# Mutating a nanobody against a DNA alkylation repair protein

The target is a DNA alkylation repair protein from Trichococcus flocculiformis.

Target sequence: GFKSKTDTVLLEEIIKNNLNQKEFFINKAIGWSLRDFSKTNPVWVRAFISAHKDDLSSLSIREGSKYV

Starting nanobody, numbered sequentially along the chain: DVQLVESGGGLVQPGGSLRLSCAASGRISSNAPMGWFRQAPGKAREFVVAIGGSGSTADAVSLEGRFTISRDNAKNTVYLQINSLRPEDTAVYYCASVVRIGGGYYYPSSFEQYWGQGTLVTVSS

A model of the two together, with the target as the first chain:
């Protein structure tokens, strides 16, 4: 186990870097999925983004709202 | 089930090129977002490049455009073309996909990320 603050700081940095890469890919996927669906139902996607702008990442909003 | 199978790894010399493949099956539809990550010895796994169902792509800026993703929807397969290979590109390369689970919602919790087993690329003279 970790015995010092320095060891736990390094572990936390490694975990955060891995989460940031996963978060980026997930948020891109969300945005692309919304953009793709907006080709079929743009009204729904526009309403969804507006209703959930505080819950969606800025990346997902930017990618998903391209056609609405 | 979900299955991602990478292939094409191997030993190459600096300056060379290599093409990796990732065949997807199971719940991974032909329009699911897919991408590539890599993990060098002793380092954290890092994002390389991704492609969406409609062909939009995103890549890590630090890789200077040497990594290109493409998709063959008929084969449900994505490819990673790696050009101008350098020793620092030595890593296990992982295919990844994101699948929407349940609901009709587009929150992060409504998506699940899956990984392949990885394929080793070694760049050495």
């Amino acid at each position: 186990g970790f015995k010092s603050k320095t060891d736990t700081v390094l572990l936390e940095e490694i975990i955060k870097n891995n989460l940031n890469q996963k978060e980026f890919f997930i948020n891109k996927a969300i945005g692309w999925s919304l953009r793709d669906f907006s080709k079929t139902n743009p009204v729904w996607v526009r309403a969804f983004i507006s209703a959930h702008k505080d819950d969606l990442s800025s990346l997902s909003i930017r990618e998903g709202s391209k056609y609405v | 089930d979900v299955q991602l199978v990478e292939s094409g790894g191997g030993l190459v010399q600096p300056g060379g090129s290599l093409r990796l493949s990732c065949a997807a099956s199971g719940r991974i539809s032909s329009n699911a977002p897919m991408g590539w990550f890599r993990q060098a010895p002793g380092k954290a796994r890092e994002f390389v490049v991704a492609i969406g169902g409609s062909g939009s792509t995103a890549d890590a800026v630090s890789l200077e455009g040497r990594f290109t993703i493409s998709r063959d929807n008929a084969k449900n397969t994505v490819y990673l073309q790696i050009n101008s290979l350098r020793p620092e590109d030595t890593a296990v390369y992982y295919c990844a996909s994101v699948v929407r689970i349940g609901g009709g919602y587009y929150y992060p919790s409504s998506f699940e990320q899956y990984w392949g087993q990885g394929t080793l690329v070694t760049v050495s003279s």

Every structure and binding outcome here comes from computation, and none has been measured.

1. The variant with p.Ile51Thr, p.Tyr106Arg and p.Phe111Tyr is predicted to underperform the starting nanobody, our first working design. In the binder's CDR3 loop, Tyr106 originally lies against target Ser33, Leu34, Trp44 and Phe48, and Phe111 meets target Ile30 and Ser33. Ile51, in CDR2, only grazes target Trp32. Charged arginine may suit that largely nonpolar patch poorly, but the variant cannot be placed reliably, and any of the mutations could be responsible.

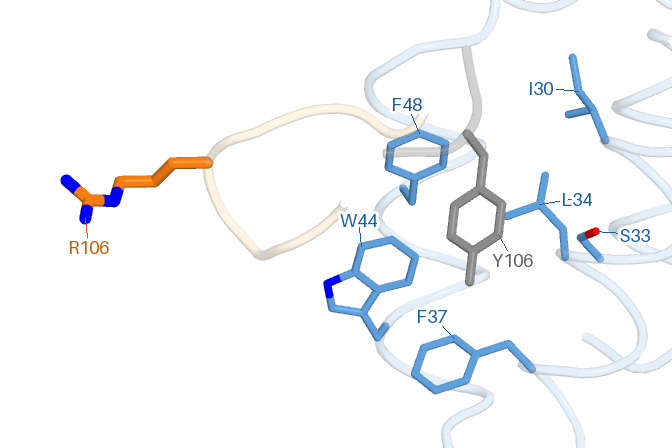
p.Tyr106Arg overlaid on the earlier pose, with the old side chain gray, the new one orange and target residues, including Leu34, Trp44 and Phe48, blue. Here and below, any dashes link polar atoms that lie close in one sampled model; the discussion ignores those that don't recur across predictions.

2. Once p.Thr57Val, p.Pro108Glu and p.Phe111Ile are introduced, predicted binding is neither tighter nor weaker. Pro108 and Phe111 both rest on target Ile30 beforehand, while Thr57 in CDR2 brushes target Trp32. Adding a charge and removing a ring might seem costly here, and without a dependable pose the tie goes unexplained. The working design stays.

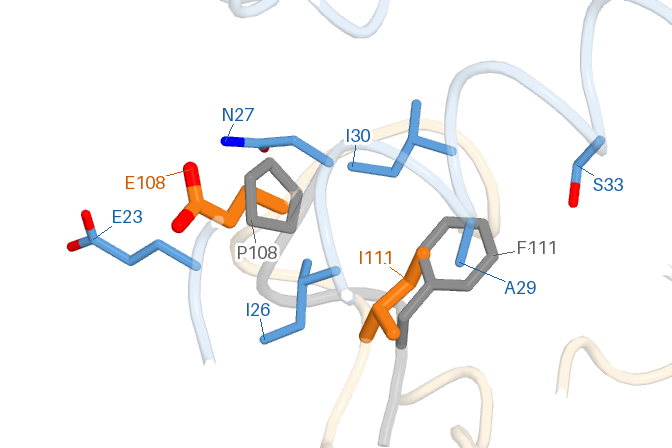
p.Phe111Ile and p.Pro108Glu, with target Ile26, Ala29, Ile30 and Ser33.

3. What p.Ser54Lys, p.Pro108Gly and p.Gln113Arg produce is weaker predicted binding. Ser54 in CDR2 starts at the edge of target Asp36 and Lys39, and Gln113 in CDR3 lies against target Lys22, Phe25 and Ile26. The new contacts are uncertain. Two positive charges near target lysines could be unfavorable, as could replacing the rigid proline on target Ile30 with flexible glycine.

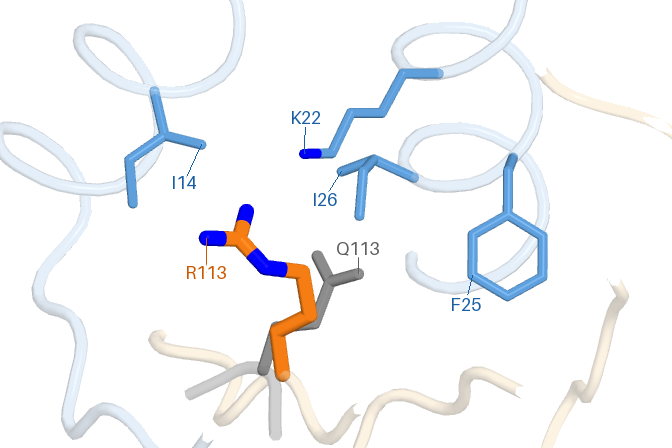
p.Gln113Arg, with target Ile14, Lys22, Phe25 and Ile26.

4. On its own, p.Tyr105Val appears detrimental to predicted binding. This CDR3 tyrosine makes only glancing contact with target Phe48, and the variant has no reliable pose, so contacts explain little. One possibility is that valine, which branches close to the backbone, disfavors the shape this loop needs.

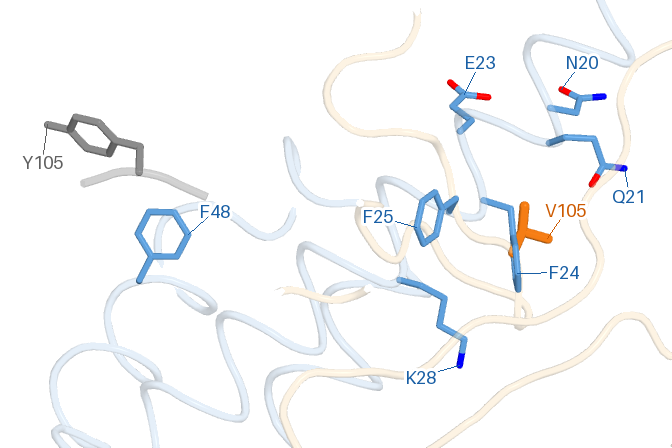
p.Tyr105Val overlaid on the earlier pose, with target residues including Phe24, Phe25 and Phe48.

5. The next design carries p.Ser56Asp and p.Tyr107Leu, and its modelled binding is weaker than the working design's. Ser56 in CDR2 normally sits against target Trp32 and hydrogen-bonds to target Arg35. Tyr107 in CDR3 hydrogen-bonds to target His52 and touches target Asp55. Aspartate could in principle pair with the arginine, but its charge may be unwelcome beside the tryptophan. The variant's placement is uncertain, and the two effects cannot be separated.

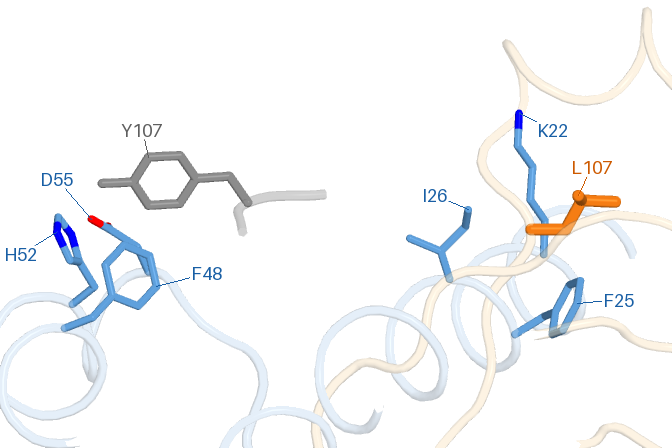
p.Tyr107Leu overlaid on the earlier pose, with target residues including Phe48, His52 and Asp55.

6. Together, p.Gly52Asn, p.Ser97Asp and p.Tyr106Phe compromise predicted affinity. Gly52 in CDR2 skims target Trp32 in the working design, and Ser97 in CDR3 skims target Phe25. Phenylalanine preserves the ring at binder position 106, so the added bulk at 52 or charge at 97 may matter more, though no trustworthy pose is available to check.

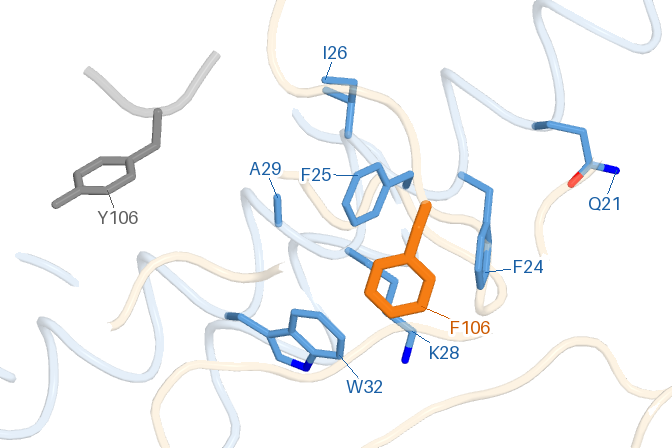
p.Tyr106Phe overlaid on the earlier pose, with target residues including Phe25, Ala29 and Trp32.

7. The variant with p.Gly35Leu, p.Ser97Leu and p.Gln113Arg underperforms the working design in predicted binding. Gly35 in CDR1 and Ser97 are small residues just within reach of target Phe25. Leucine suits an aromatic neighbor chemically, but there may be no room for it. Arginine at 113 again features in a loss, and again alongside other mutations in a complex too uncertain to interpret.

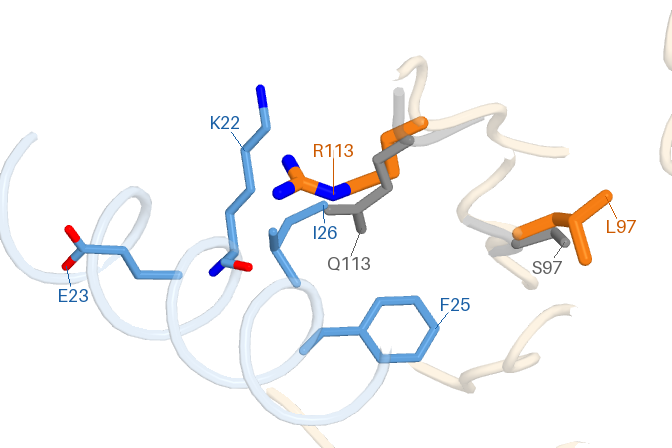
p.Gln113Arg and p.Ser97Leu overlaid on the earlier pose, with target Lys22, Glu23, Phe25 and Ile26.

8. With p.Ala96Ser and p.Tyr106Ser, the nanobody is expected to bind about as tightly as before. In CDR3, Ser96 keeps only a trace of alanine's contact with target Phe25, and Ser106 has no stable partner. The binder shifts: Val98 leaves target Ile26 and Pro108 leaves target Ile30, while Phe47 gains target Phe25 and Ala58 gains target Phe24. These gains may offset the missing tyrosine ring. Neither mutation is kept.

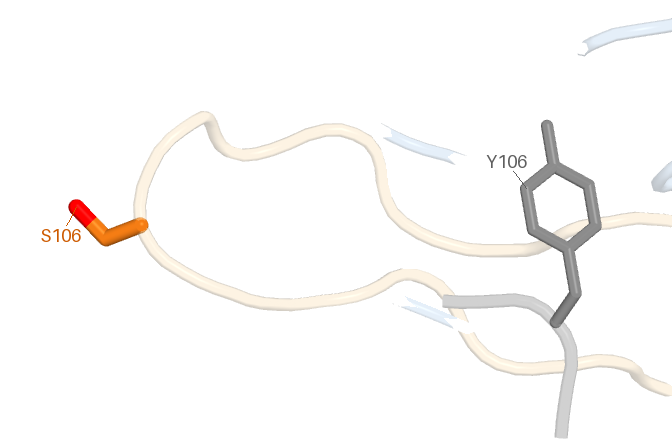
p.Tyr106Ser, with the old binder overlaid on the new pose and no target residue near enough to draw.

9. What p.Pro33Ala produces is weaker computed binding. Pro33 in CDR1 nestles against Ala29 and Trp32 on a target helix. Alanine offers less nonpolar surface and frees the backbone, either of which might matter in this design, but the variant gives no convincing pose. The starting nanobody remains the working design.

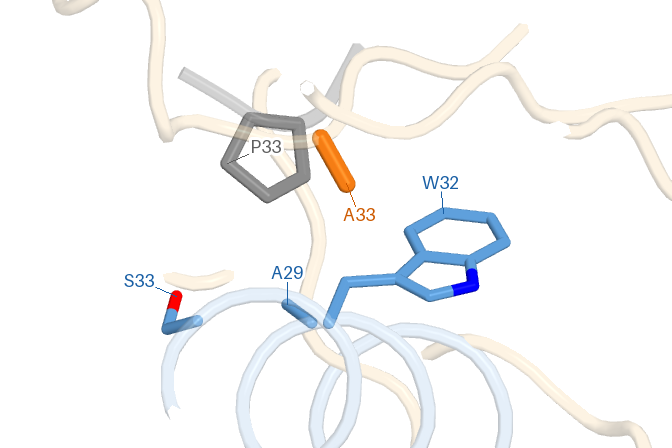
p.Pro33Ala overlaid on the earlier pose, with target Ala29, Trp32 and Ser33.

10. The pair p.Ile101Arg and p.Tyr107Leu appears beneficial to predicted binding, and both enter the working design. Leu107 gives up tyrosine's hydrogen bond to target His52 and its contact with target Asp55, settling against target Phe48, His52 and Leu56. Binder Tyr106 also gains target Phe37, while Val98 loses target Ile26. Leucine plausibly suits these mostly nonpolar neighbors. However, it also appears in the weaker design 5, and CDR3 position 101 could contribute despite having no lasting target contact before or after.

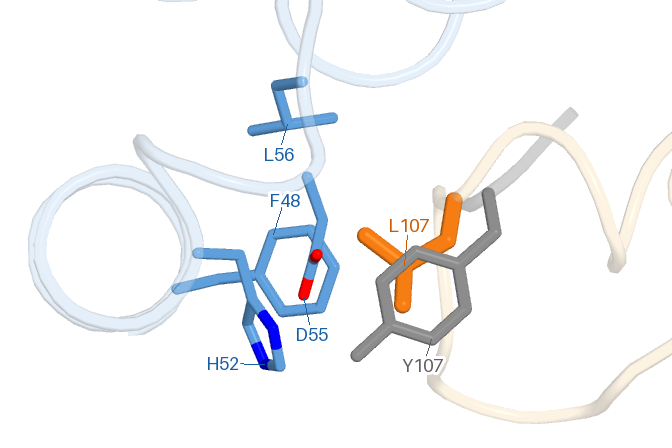
p.Tyr107Leu, with target Phe48, His52, Asp55 and Leu56.

11. For the p.Ser56Thr variant, modelled binding is on par with the working design's. Threonine stays against target Trp32 but lacks serine's hydrogen bond to target Arg35, and binder Val98 regains target Ile26. Either that bond contributes little or the recovered contact compensates. Ser56 stays.

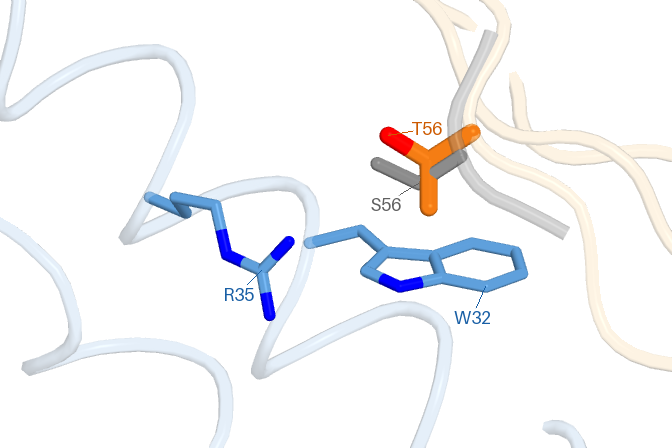
p.Ser56Thr, with target Trp32 and Arg35.

12. The p.Gln113Ile mutation greatly boosts predicted affinity and is carried forward. Glutamine at this point touches target Lys22 and Phe25. Isoleucine keeps both and adds target Ile26, while the binder's framework Phe47 gains target Phe25. The likely reason is that a branched hydrocarbon matches the aromatic ring, the neighboring isoleucine and lysine's carbon chain better than a polar amide does. With nothing else mutated, the credit belongs to this position.

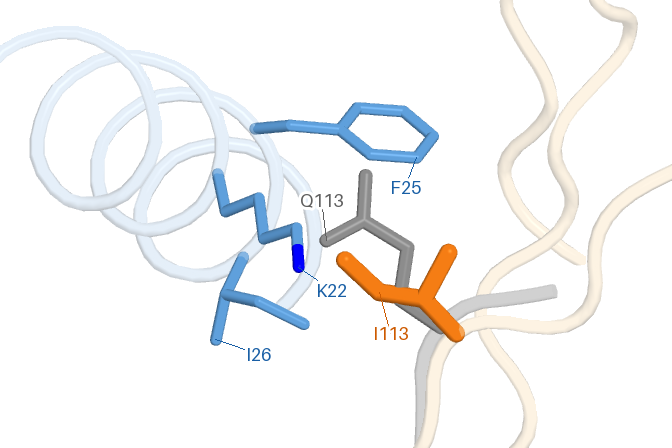
p.Gln113Ile, with target Lys22, Phe25 and Ile26.

13. Once p.Gly52Val, p.Thr57Val and p.Pro108Leu are introduced, the nanobody becomes a far weaker binder in the prediction, and all three are dropped. Gly52 and Thr57 originally graze target Trp32, and Pro108 rests on target Ile30. The variant cannot be positioned with confidence. Since Val57 also occurs in the tie of design 2, crowding at 52 or a reshaped loop at 108 seems more likely, though neither is isolated.

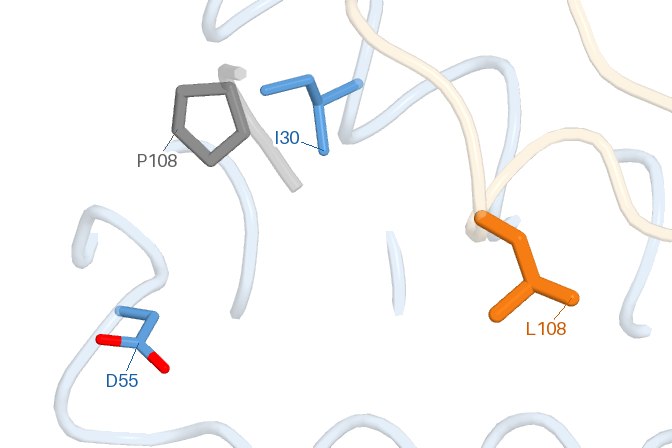
p.Pro108Leu overlaid on the earlier pose, with target Ile30 and Asp55.

14. What p.Ile28Thr, p.Pro33Ser and p.Glu112Lys produce is tighter predicted binding, so all three join the working design. Binder Ser33 touches target Ala29 as proline did, showing that proline is dispensable in this setting. Positions 28 in CDR1 and 112 in CDR3 have no persistent target contact in either form. Meanwhile, Ile113 loses target Ile26 and binder Trp115 loses target Lys22. The contacts do not account for the gain.

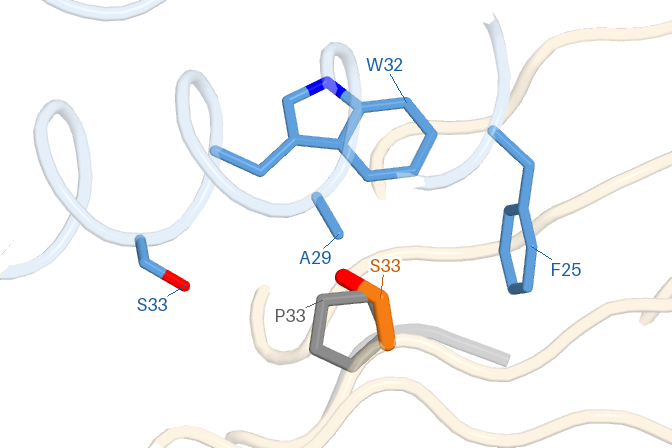
p.Pro33Ser, with target Phe25, Ala29, Trp32 and Ser33.

15. Restoring three starting residues through p.Ser33Pro, p.Arg101Ile and p.Leu107Tyr appears severely detrimental to predicted binding. Pro33 still meets target Ala29, Ile101 has no steady partner, and Tyr107 keeps target Phe48 and His52 while adding target Asp55. Elsewhere, Ser54 gains a hydrogen bond to target Lys39 and Trp115 regains target Lys22, but Tyr105 loses target Phe48. Added contacts evidently need not mean improvement. The working design keeps Ser33, Arg101 and Leu107, which this result supports as a group.

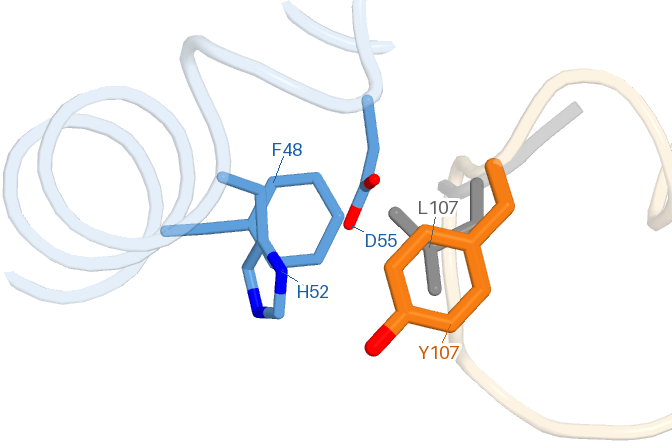
p.Leu107Tyr, with target Phe48, His52 and Asp55.

16. The next design carries p.Gly35Ser, p.Ala50Tyr and p.Gly52Asp, and its modelled binding is far weaker than the working design's. Ala50 in CDR2 fits against both target Phe25 and Trp32, and each glycine brushes one of those rings. No reliable pose emerges, but all three mutations add bulk, which suggests they fill space the target's rings need. None is kept.

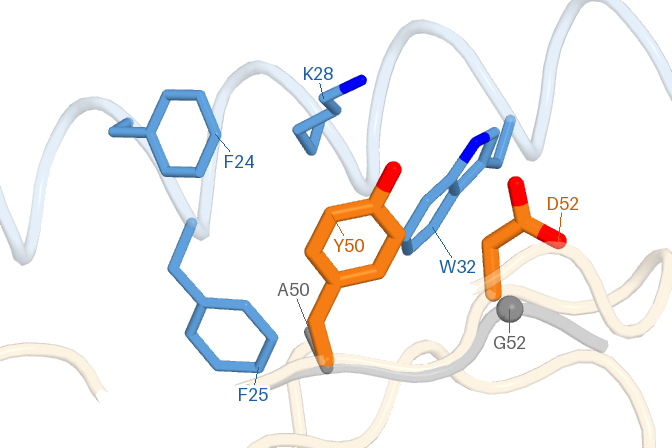
p.Ala50Tyr and p.Gly52Asp overlaid on the earlier pose, with target Phe24, Phe25, Lys28 and Trp32.

17. The p.Ser54Gly mutation leaves predicted affinity about the same. Ser54 hydrogen-bonds to target Asp36 in the working design, and glycine bonds to the same residue through its backbone. That probably makes the serine side chain unnecessary. The working design is unchanged.

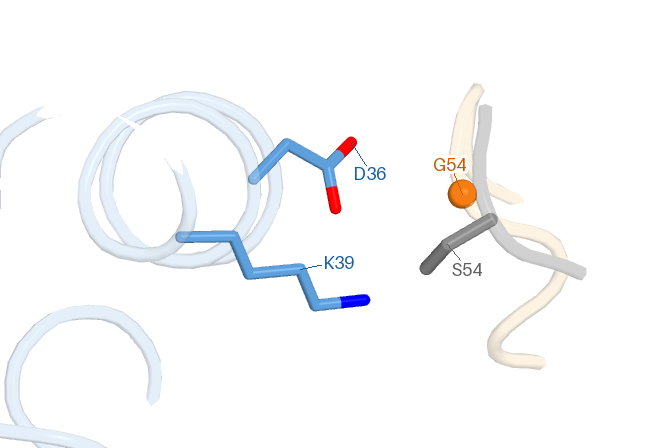
p.Ser54Gly, with target Asp36 and Lys39.

18. The variant with p.Ser54Gly, p.Tyr105Gly and p.Ser110Asn is predicted to outperform the working design and replaces it. Gly54 again makes its backbone bond to target Asp36. Gly105 gives up tyrosine's contacts with target Trp44 and Phe48, CDR3 position 110 remains without a stable partner, and Ile113 recovers target Ile26. Because Gly54 alone is neutral, the gain probably involves the CDR3 mutations. Glycine at 105 might let the loop relax in a way the valine of design 4 cannot.

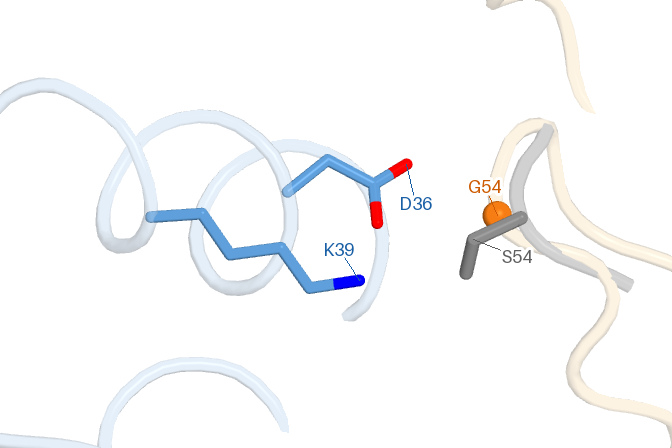
p.Ser54Gly in this design, with target Asp36 and Lys39.

Design 18 is the best overall, with a confidently modelled interface and far better predicted binding than the start. It carries p.Ile28Thr, p.Pro33Ser, p.Ser54Gly, p.Ile101Arg, p.Tyr105Gly, p.Tyr107Leu, p.Ser110Asn, p.Glu112Lys and p.Gln113Ile.

Final sequence: DVQLVESGGGLVQPGGSLRLSCAASGRTSSNASMGWFRQAPGKAREFVVAIGGGGSTADAVSLEGRFTISRDNAKNTVYLQINSLRPEDTAVYYCASVVRRGGGGYLPSNFKIYWGQGTLVTVSS

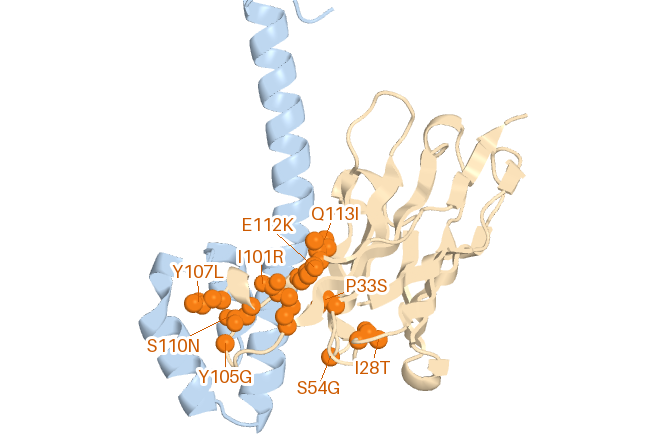
The whole final complex, with the target pale blue, the binder pale orange and side chains that differ from the start as orange spheres.

Against this mostly helical site, the predictions favor nonpolar side chains that leave room for the target's aromatic rings. Target Phe25 is surrounded by binder Phe37, Phe47, Ala50, Ala96, Val98 and Ile113, and isoleucine at 113 is the clearest single improvement. Small binder residues, Ala50, Ser56 and Ala58, accommodate target Trp32. In CDR3, aromatic Tyr106 and aliphatic Leu107 cover the patch around target Phe48, while Pro108 and Phe111 cover target Ile30, although some combinations replace 106, 108 or 111 without a predicted cost.

Hydrogen bonds complete the interface. Binder Arg45, Phe47 and Gly54 make backbone bonds to target Asn18, Gln21 and Asp36, respectively, and Ser56 bonds to target Arg35, though threonine does about as well there. The predictions also favor keeping binder Ser33, Arg101 and Leu107 together.

They disfavor combinations that enlarge binder positions 35, 50, 52 or 97, or put arginine at 113, though none of those changes is tested alone. Valine at 105 and alanine at 33 each weaken the starting design's predicted binding, yet glycine and serine at those positions belong to improved designs, so one poor substitution should not rule out a position.